# Reading changes at a nanobody–dehydratase interface

The surface this nanobody covers on its target, a putative pterin-4-alpha-carbinolamine dehydratase, brings together both ends of the target chain, stretches of helix and part of a strand. Every structure and binding outcome here is computed, and none is measured.

Target sequence: MTDLSQKHCVPCEGGDPPLTEEEEDGLIKKVNGWFLLRDGEHKIRKVFKLKSFKEAMRLVNSIATIAEKEGHHPDIYIFYNKVQIELFTHAVGGLSENDFIMASKIDLI

Starting nanobody: QVQLVESGGGLVQPGGSLRLSCAASGFSVDEKAMYWVRQAPGKGPEWLSHMGAITGNTKYTDSVKGRFTISRDNAKNTLYLQMNSLKPDDTAVYYCVAVDLVDPRIDYWGQGTQVTVSS

Co-folded model of the target and the binder:
């Protein structure tokens, strides 16, 4: 229990550089089931399939609570019982450590 | 008041099996991320497996993958660890741990149950 999920997101400022590909490669290993996408601005994506729409919304609401507390918000896509979560940091135009912190917290749900 | 009580440990021969139970009270086992952690004598804690609160997704460390299975029974409010193909290296105190989803630095530990794998 010494992973990213115990960290807190910190505000990024405009003009801060995104993570390098080497940093991304290191951090993706610390989260579970996230795909690193580099076609355009870099982001990470995870897809959940739940037993029902009700359980999908329960997952979404848990993510929303964490995102509001951390001040760092994913893009959330809901397709009936499937939920696709995408994380990137607009202020840096790519990935920041915050994206991986959020991914690690989402992994506990 | 959150409580976790482990049971099912004991002495077993190599190659044997045990099932550990963790009875939870004060919360529902699907409200927190649930873990099994072991600590062998003179070693630091090893976080073996976890189960996601809502999704039920499981993850295992390499040393136990394929041999141990985490599961839960929400009706009994109980977490389980099925341990198969036990080895002497599995000898440790096994703990059930519940981790808060909003602040994962907040964790709750049981008292532990001893597992000894020996001829």
């Amino acid at each position: 229990m010494t992973d990213l999920s115990q960290k807190h997101c910190v505000p990024c400022e405009g003009g801060d550089p995104p993570l390098t590909e080497e940093e991304e490669d290191g951090l993706i290993k610390k989260v579970n089931g996230w795909f690193l996408l580099r076609d355009g601005e870099h982001k990470i994506r995870k897809v959940f399939k739940l037993k029902s729409f009700k359980e999908a919304m329960r997952l979404v609401n848990s993510i929303a609570t964490i995102a509001e507390k951390e001040g760092h918000h994913p893009d959330i896509y809901i397709f009936y019982n499937k939920v696709q979560i995408e994380l990137f940091t607009h202020a840096v135009g790519g990935l920041s450590e915050n994206d991986f912190i959020m991914a690690s917290k989402i992994d506990l749900i | 008041q959150v409580q976790l009580v482990e049971s099912g440990g004991g002495l077993v021969q190599p190659g044997g099996s045990l099932r550990l139970s963790c009875a939870a009270s004060g919360f529902s086992v699907d409200e927190k991320a649930m873990y099994w952690v072991r600590q062998a004598p003179g070693k630091g804690p090893e976080w073996l497996s976890h189960m996601g609160a809502i999704t039920g997704n499981t993850k295992y460390t390499d040393s136990v993958k394929g041999r141990f299975t985490i599961s839960r029974d929400n009706a009994k409010n109980t977490l389980y660890l099925q341990m198969n193909s036990l080895k002497p290296d599995d000898t440790a105190v096994y703990y059930c741990v519940a981790v808060d989803l909003v602040d994962p630095r907040i964790d709750y530990w049981g008292q532990g149950t001893q597992v000894t794998v020996s001829s």

Numbering is sequential along each chain, with no antibody scheme applied. Initially, the binder's CDR2 loop forms backbone hydrogen bonds with the target's last residues, Leu108 and Ile109. In CDR1, Asp30 makes a salt bridge with target Arg58, while CDR3 reaches target Ser5, Gln6, His8, Lys69 and Leu108.

Each trial alters the parent sequence, the best binder so far. Only variants that improve on it are carried forward.

## Trial 1: G52E

Is G52E likely to hurt the interaction? Yes, predicted binding is far worse. Gly52 in CDR2 lies lightly against target Leu108 and Ile109, and with glutamate there the binder has no reliable placement. A long, charged side chain probably cannot fit so near the paired backbones.

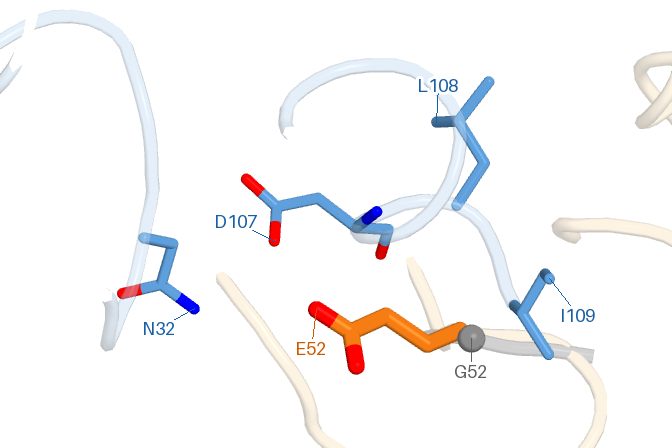
G52E near target Asn32, Asp107, Leu108 and Ile109, with the old side chain gray, the new one orange and target residues blue. The close-ups each come from a single predicted structure, whose polar contacts are dashed; the text counts only contacts that most of the models share.

## Trial 2: D107E

How would binding shift if the binder took on D107E? It is predicted to strengthen greatly, so the change is kept. The binder's Asp107, in CDR3, has no lasting contact. Glutamate carries the same charge one carbon farther and grazes target Gln6, while binder Ile54 gains packing against target Leu59. Reach may help, but these modest contacts hardly explain so large a gain.

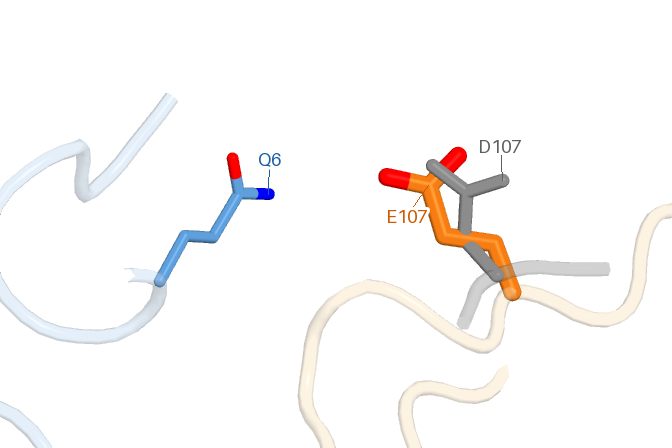
The binder's D107E beside target Gln6.

## Trial 3: V102L

Does V102L leave affinity as it is? No, predicted affinity rises, and leucine joins the parent sequence. Val102 in CDR3 rests against target Lys69, whereas Leu102 hydrogen-bonds to that lysine through its backbone. Binder Thr55 also gains contact with target Leu59. The benefit may come from how the loop settles.

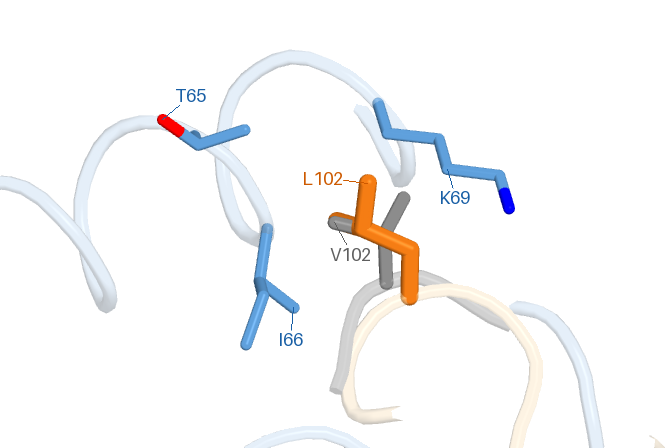
V102L with target Thr65, Ile66 and Lys69.

## Trial 4: H50I

H50I and the parent sequence bind about equally: true or false? True, as modelled. His50 in CDR2 only brushes target Asp107 and Leu108, and isoleucine brushes just Leu108. The polar ring seems to contribute little.

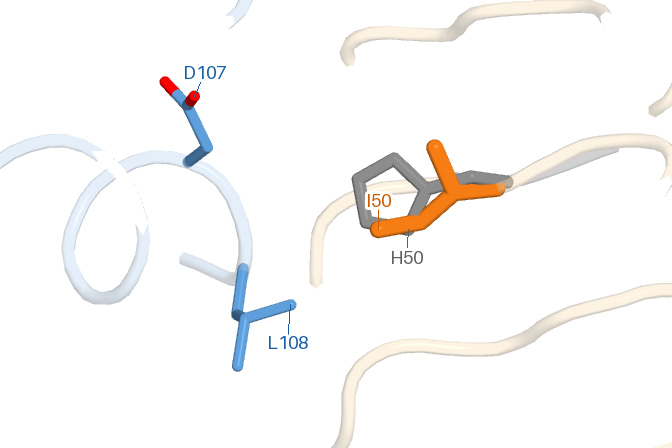
H50I with target Asp107 and Leu108.

## Trial 5: S28A, V29L and N57I

True or false: S28A, V29L and N57I together favor binding? False; they are predicted to disfavor it heavily. The two CDR1 positions make no consistent contact before or after. In CDR2, Asn57 skims target Lys46 and Phe48, but Ile57 settles on target Asn32 and Asp107 as the binder shifts. Despite new hydrogen bonds, the Arg58 salt bridge is lost, as is the hold of binder Ala33 and Ala53 on target Leu108. This trial cannot separate the three changes.

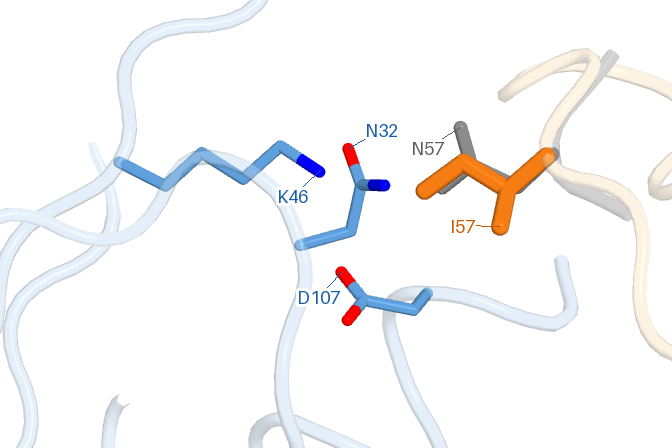
N57I with target Asn32, Lys46 and Asp107, the old binder laid onto the new pose.

## Trial 6: N57I

Is a colleague right that N57I alone binds more poorly? Yes, far more poorly in the prediction. Ile57 again moves to target Asn32 and Asp107, the same Leu108 contacts break, and binder Asp30 trades target Arg58 for Lys51. In this parent sequence, isoleucine is enough to displace the binder, which could account for the previous result.

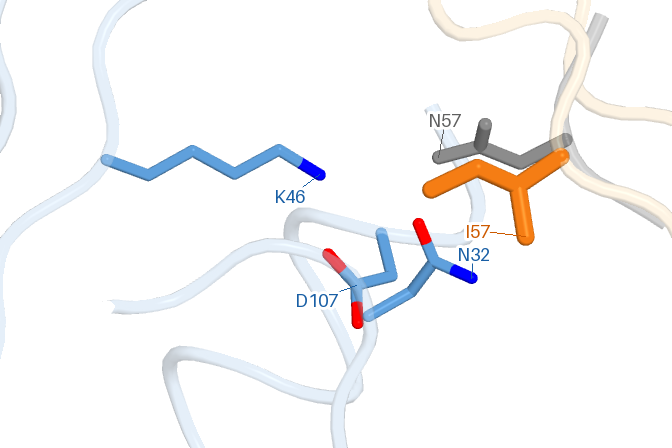
N57I alone with target Asn32, Lys46 and Asp107, the old binder overlaid on the new pose.

## Trial 7: D30V, I54L and V99T

Are D30V, I54L and V99T likely to harm the interaction? Yes, severely, according to the prediction. No dependable pose remains. Valine cannot make Asp30's salt bridge, leucine reshapes the side chain lying against target Arg58, Leu59 and Ile109, and threonine adds polarity where Val99 in CDR3 grazes target Leu108. Any of them could contribute.

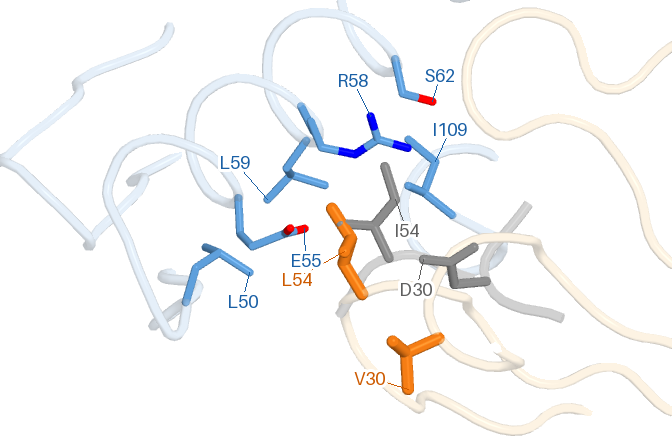
I54L and D30V with target residues including Arg58, Leu59 and Ile109.

## Trial 8: L101I

How would binding respond to L101I? It would probably not shift. Leu101 in CDR3 packs against target Leu108 and Ile109. Isoleucine keeps only Leu108, while binder Arg105 gains a hydrogen bond to the backbone of target Gln6. Either branched hydrophobic residue appears adequate.

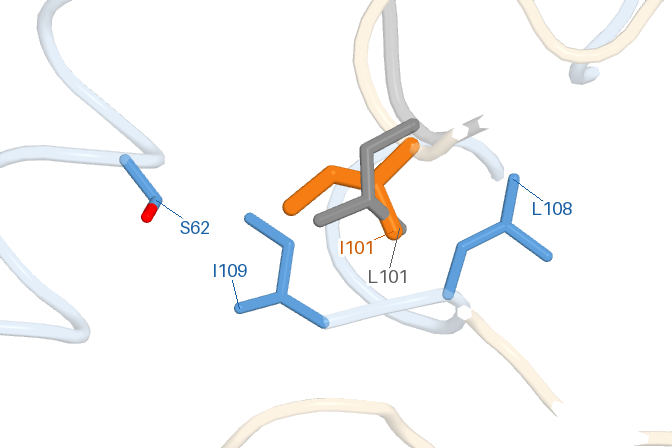
L101I with target Ser62, Leu108 and Ile109.

## Trial 9: Y35F, T55M and E107M

Does affinity survive Y35F, T55M and E107M intact? No, predicted affinity drops steeply. Phe35 in CDR1 keeps tyrosine's contact with target Met1 and adds Leu108. Met55 adds target Leu50 but lacks the hydroxyl through which Thr55 bonds to the Ile109 backbone. Met107 packs against Met1, giving up glutamate's charge and its brush with Gln6. Binder Ile54 also loses target Leu59. The extra hydrophobic contact evidently does not compensate, though no single change can be blamed.

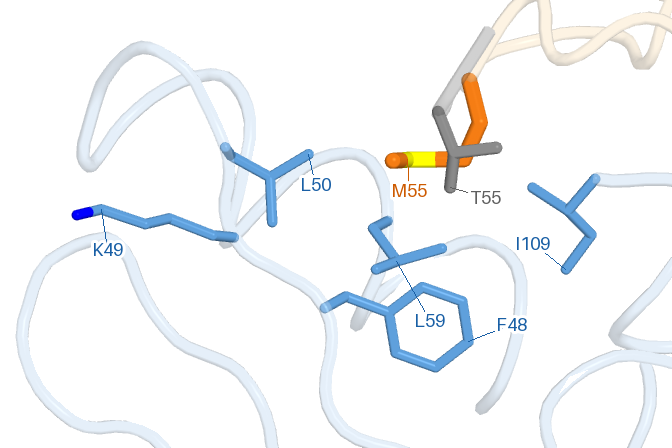
T55M with target Phe48, Lys49, Leu50, Leu59 and Ile109.

## Trial 10: D103S

The D103S variant binds about as well as the parent sequence: true or false? False; its computed binding is far worse. Asp103 in CDR3 only just reaches target Lys69, yet serine leaves the pose uncertain. So faint a contact explains little, although aspartate may offer charge attraction or hold the loop in shape.

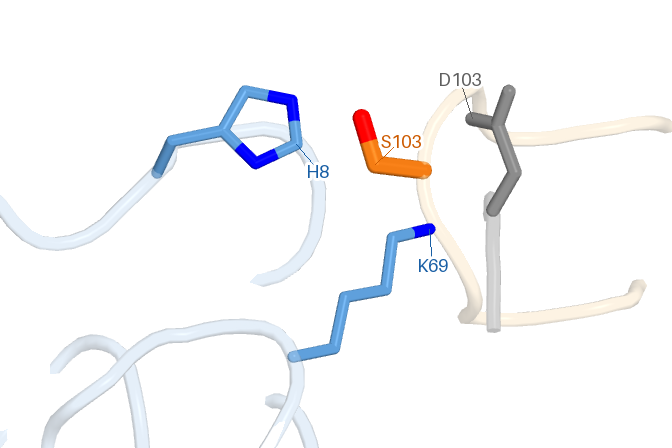
D103S with target His8 and Lys69, the variant laid onto the earlier design's pose.

## Trial 11: S28A

True or false: S28A favors binding? False; predicted binding is essentially unaffected. Neither serine nor alanine at this CDR1 position stays in contact with the target, so the hydroxyl appears dispensable.

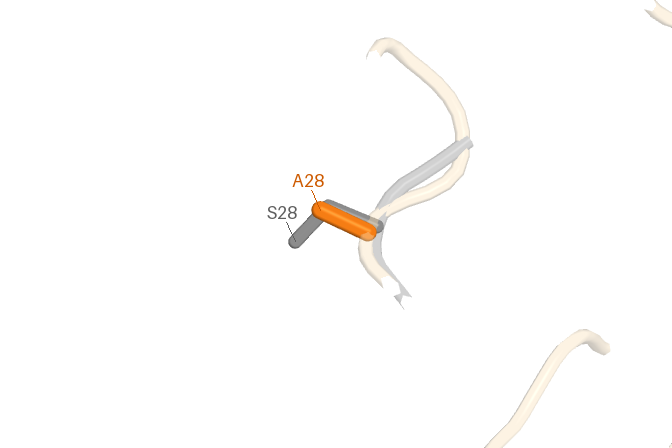
S28A, with no target residue close enough to draw.

## Trial 12: I54V, G56S and L102N

Is it true that I54V, G56S and L102N give a poorer binder? Yes, a much poorer one by prediction. The complex has no convincing arrangement. Valine shortens the well-packed Ile54, serine adds bulk where Gly56 skirts target Ile109, and asparagine makes position 102 polar beside target Lys69. Their effects cannot be told apart.

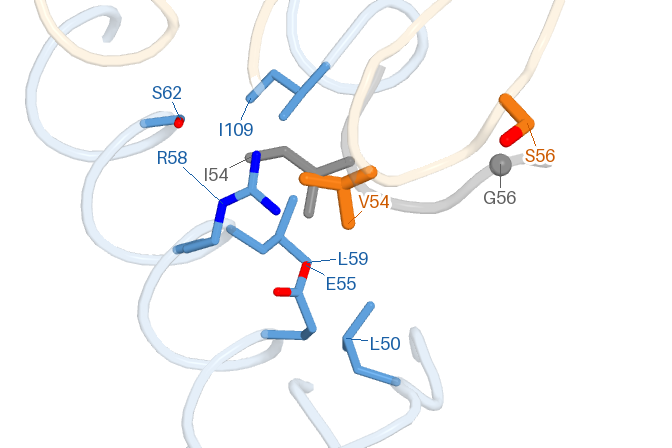
I54V and G56S with target residues including Arg58, Leu59 and Ile109.

## Trial 13: D30W

Would D30W hurt the interaction? Yes, it is expected to weaken it. Asp30 holds target Arg58 by a salt bridge and a backbone hydrogen bond, while tryptophan merely grazes it. The large ring seems a poor substitute for an opposite charge.

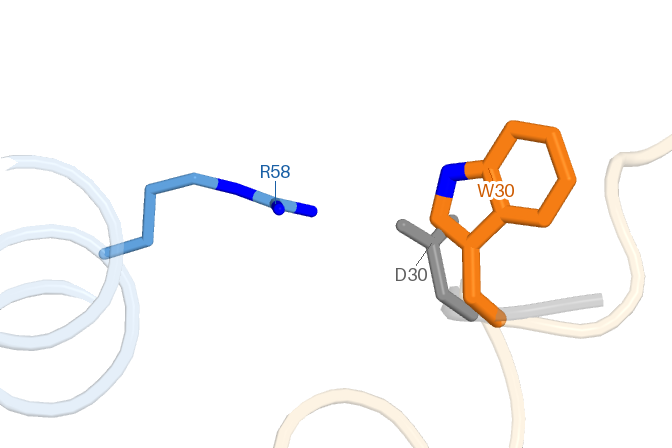
D30W beside target Arg58.

## Trial 14: E31S, I54V and D103P

What would E31S, I54V and D103P do to binding? It would likely weaken sharply. No trustworthy pose emerges. The binder loses acidic groups near target Arg58 and Lys69, along with part of the Ile54 side chain. Replacing Asp103 was already costly with serine, so the result need not implicate valine.

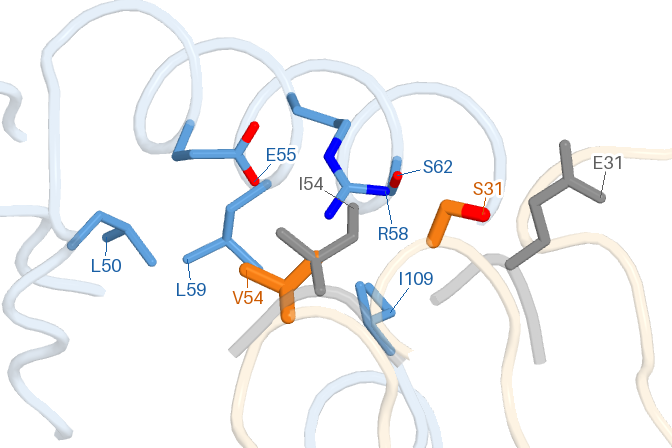
I54V and E31S with target residues including Glu55, Arg58, Leu59 and Ile109.

## Trial 15: A33R, T55N and V99I

Do A33R, T55N and V99I preserve affinity? No, computed affinity falls a long way. The binder's placement becomes doubtful. Arginine and isoleucine both add bulk near target Leu108, and asparagine replaces a threonine nestled against target Phe48, Leu59 and Ile109. Crowding is plausible, but its source is unresolved.

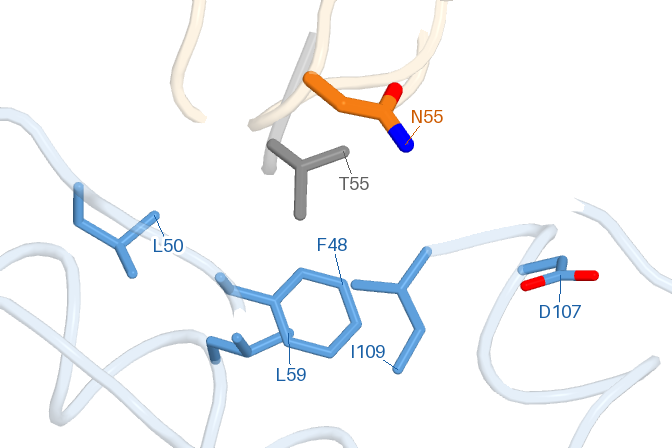
T55N with target residues including Phe48, Leu59 and Ile109.

## Trial 16: L101M

L101M and the parent sequence bind about equally: true or false? False; the variant is predicted to bind worse. Methionine touches target Leu108 and Ile109 just as leucine does, so the contacts give no explanation. Since isoleucine is tolerated, a branched, less flexible side chain may fit better.

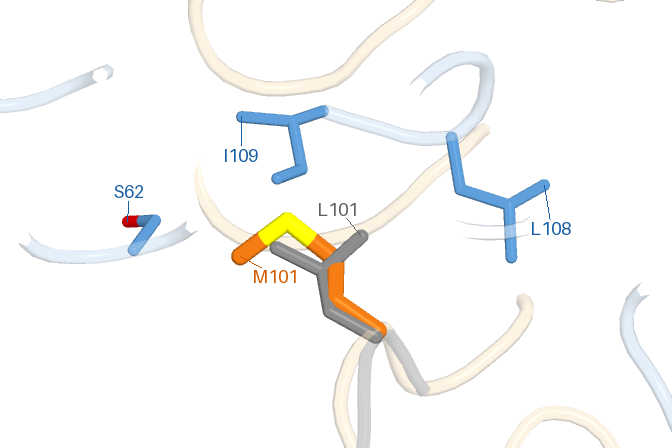
L101M with target Ser62, Leu108 and Ile109.

## Trial 17: P104Q

True or false: P104Q favors binding? False; modelled binding is far weaker. Pro104 in CDR3 lies against target Ser5 and Leu108, whereas glutamine only skims target Ile66 and Lys69. The binder shifts, losing the Arg58 salt bridge and the contacts of Ala33 and Ala53 with Leu108. Proline probably supplies both packing and loop rigidity.

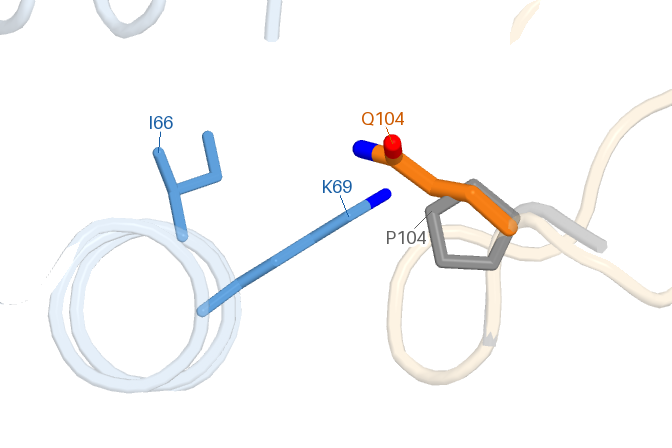
P104Q with target Ile66 and Lys69, the old binder laid onto the new pose.

## Trial 18: V29L, G52A and N57I

A colleague thinks V29L, G52A and N57I together bind more poorly; is that so? No, predicted binding is stronger, and all three are kept. Leu29 makes no lasting contact, and Ala52, like glycine, lightly touches target Asp107, Leu108 and Ile109. Ile57 now packs against target Phe48, a good hydrophobic match, without displacing the binder, although Thr55 loses its side-chain hydrogen bond to Ile109.

N57I fared badly both alone and with S28A and V29L, which points to Ala52 as the enabling difference. Its methyl group may steady CDR2 where glutamate seemed too large, but G52A is never tested alone.

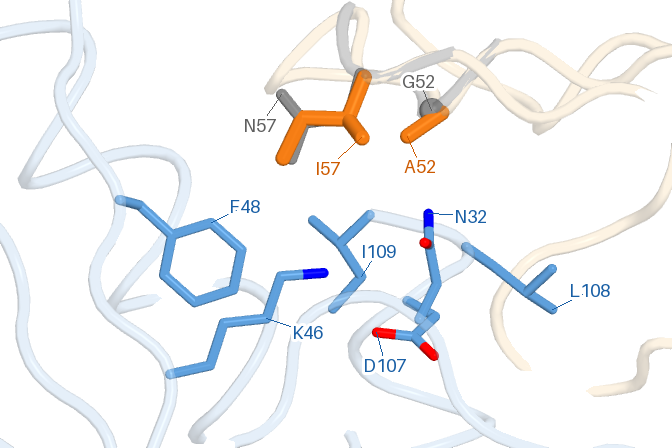
G52A and N57I with target residues including Phe48, Asp107, Leu108 and Ile109.

## Trial 19: A53Y

Is A53Y likely to damage the interaction? Yes, the predicted loss is large. Ala53 in CDR2 makes backbone hydrogen bonds with target Leu108 and Ile109. Tyrosine packs against both and bonds to target Ser62, but the backbone bond to Ile109 disappears, as does binder Pro104's contact with Leu108. The ring probably disturbs the close fit around the target's tail.

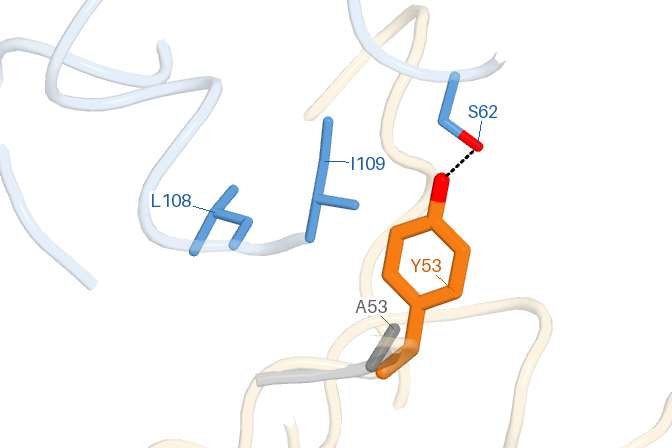
A53Y with target Ser62, Leu108 and Ile109.

## The resulting design

The best design comes from trial 18 and carries V29L, G52A, N57I, V102L and D107E. It is predicted to bind far better than the starting nanobody, with a confidently modelled interface.

Final nanobody: QVQLVESGGGLVQPGGSLRLSCAASGFSLDEKAMYWVRQAPGKGPEWLSHMAAITGITKYTDSVKGRFTISRDNAKNTLYLQMNSLKPDDTAVYYCVAVDLLDPRIEYWGQGTQVTVSS

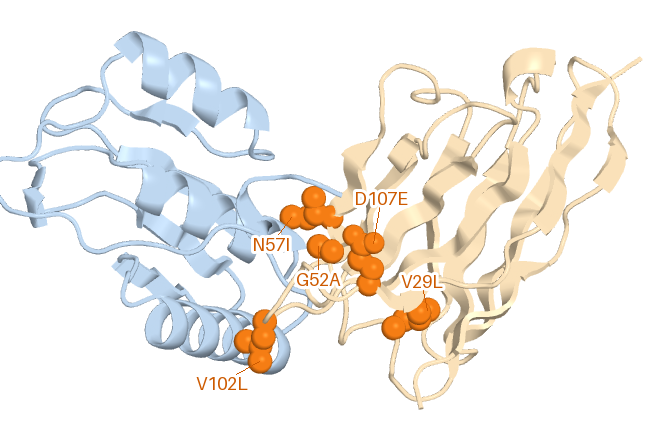
The final complex, with the target pale blue, the binder pale orange and side chains that differ from the start as orange spheres.

## What this target wants

The predictions favor a close grip on target Leu108 and Ile109. The backbone of binder residues 53 to 55 hydrogen-bonds to this tail, while Ala33, Leu101 and Pro104 pack around Leu108. Alanine suits positions 52 and 53, a branched hydrophobic residue suits 101, and proline suits 104. Ile54 and Thr55 cover target Leu59 and Ile109, though neither is varied alone. Ile57 adds packing against target Phe48, but is favored only alongside Ala52 and Leu29.

Around this core, the predictions favor binder Asp30 opposite target Arg58, Leu102 and Asp103 near target Lys69, and Glu107 near the target's N-terminus, where binder Tyr35 and Trp47 rest on Met1. Binder positions 28 and 50 tolerate the substitutions tried.

Avoid large side chains at 52 or 53, methionine at 101, and the loss of Asp30, Asp103 or Pro104. Added contacts tend not to improve predicted binding when they loosen the hold on the target's tail.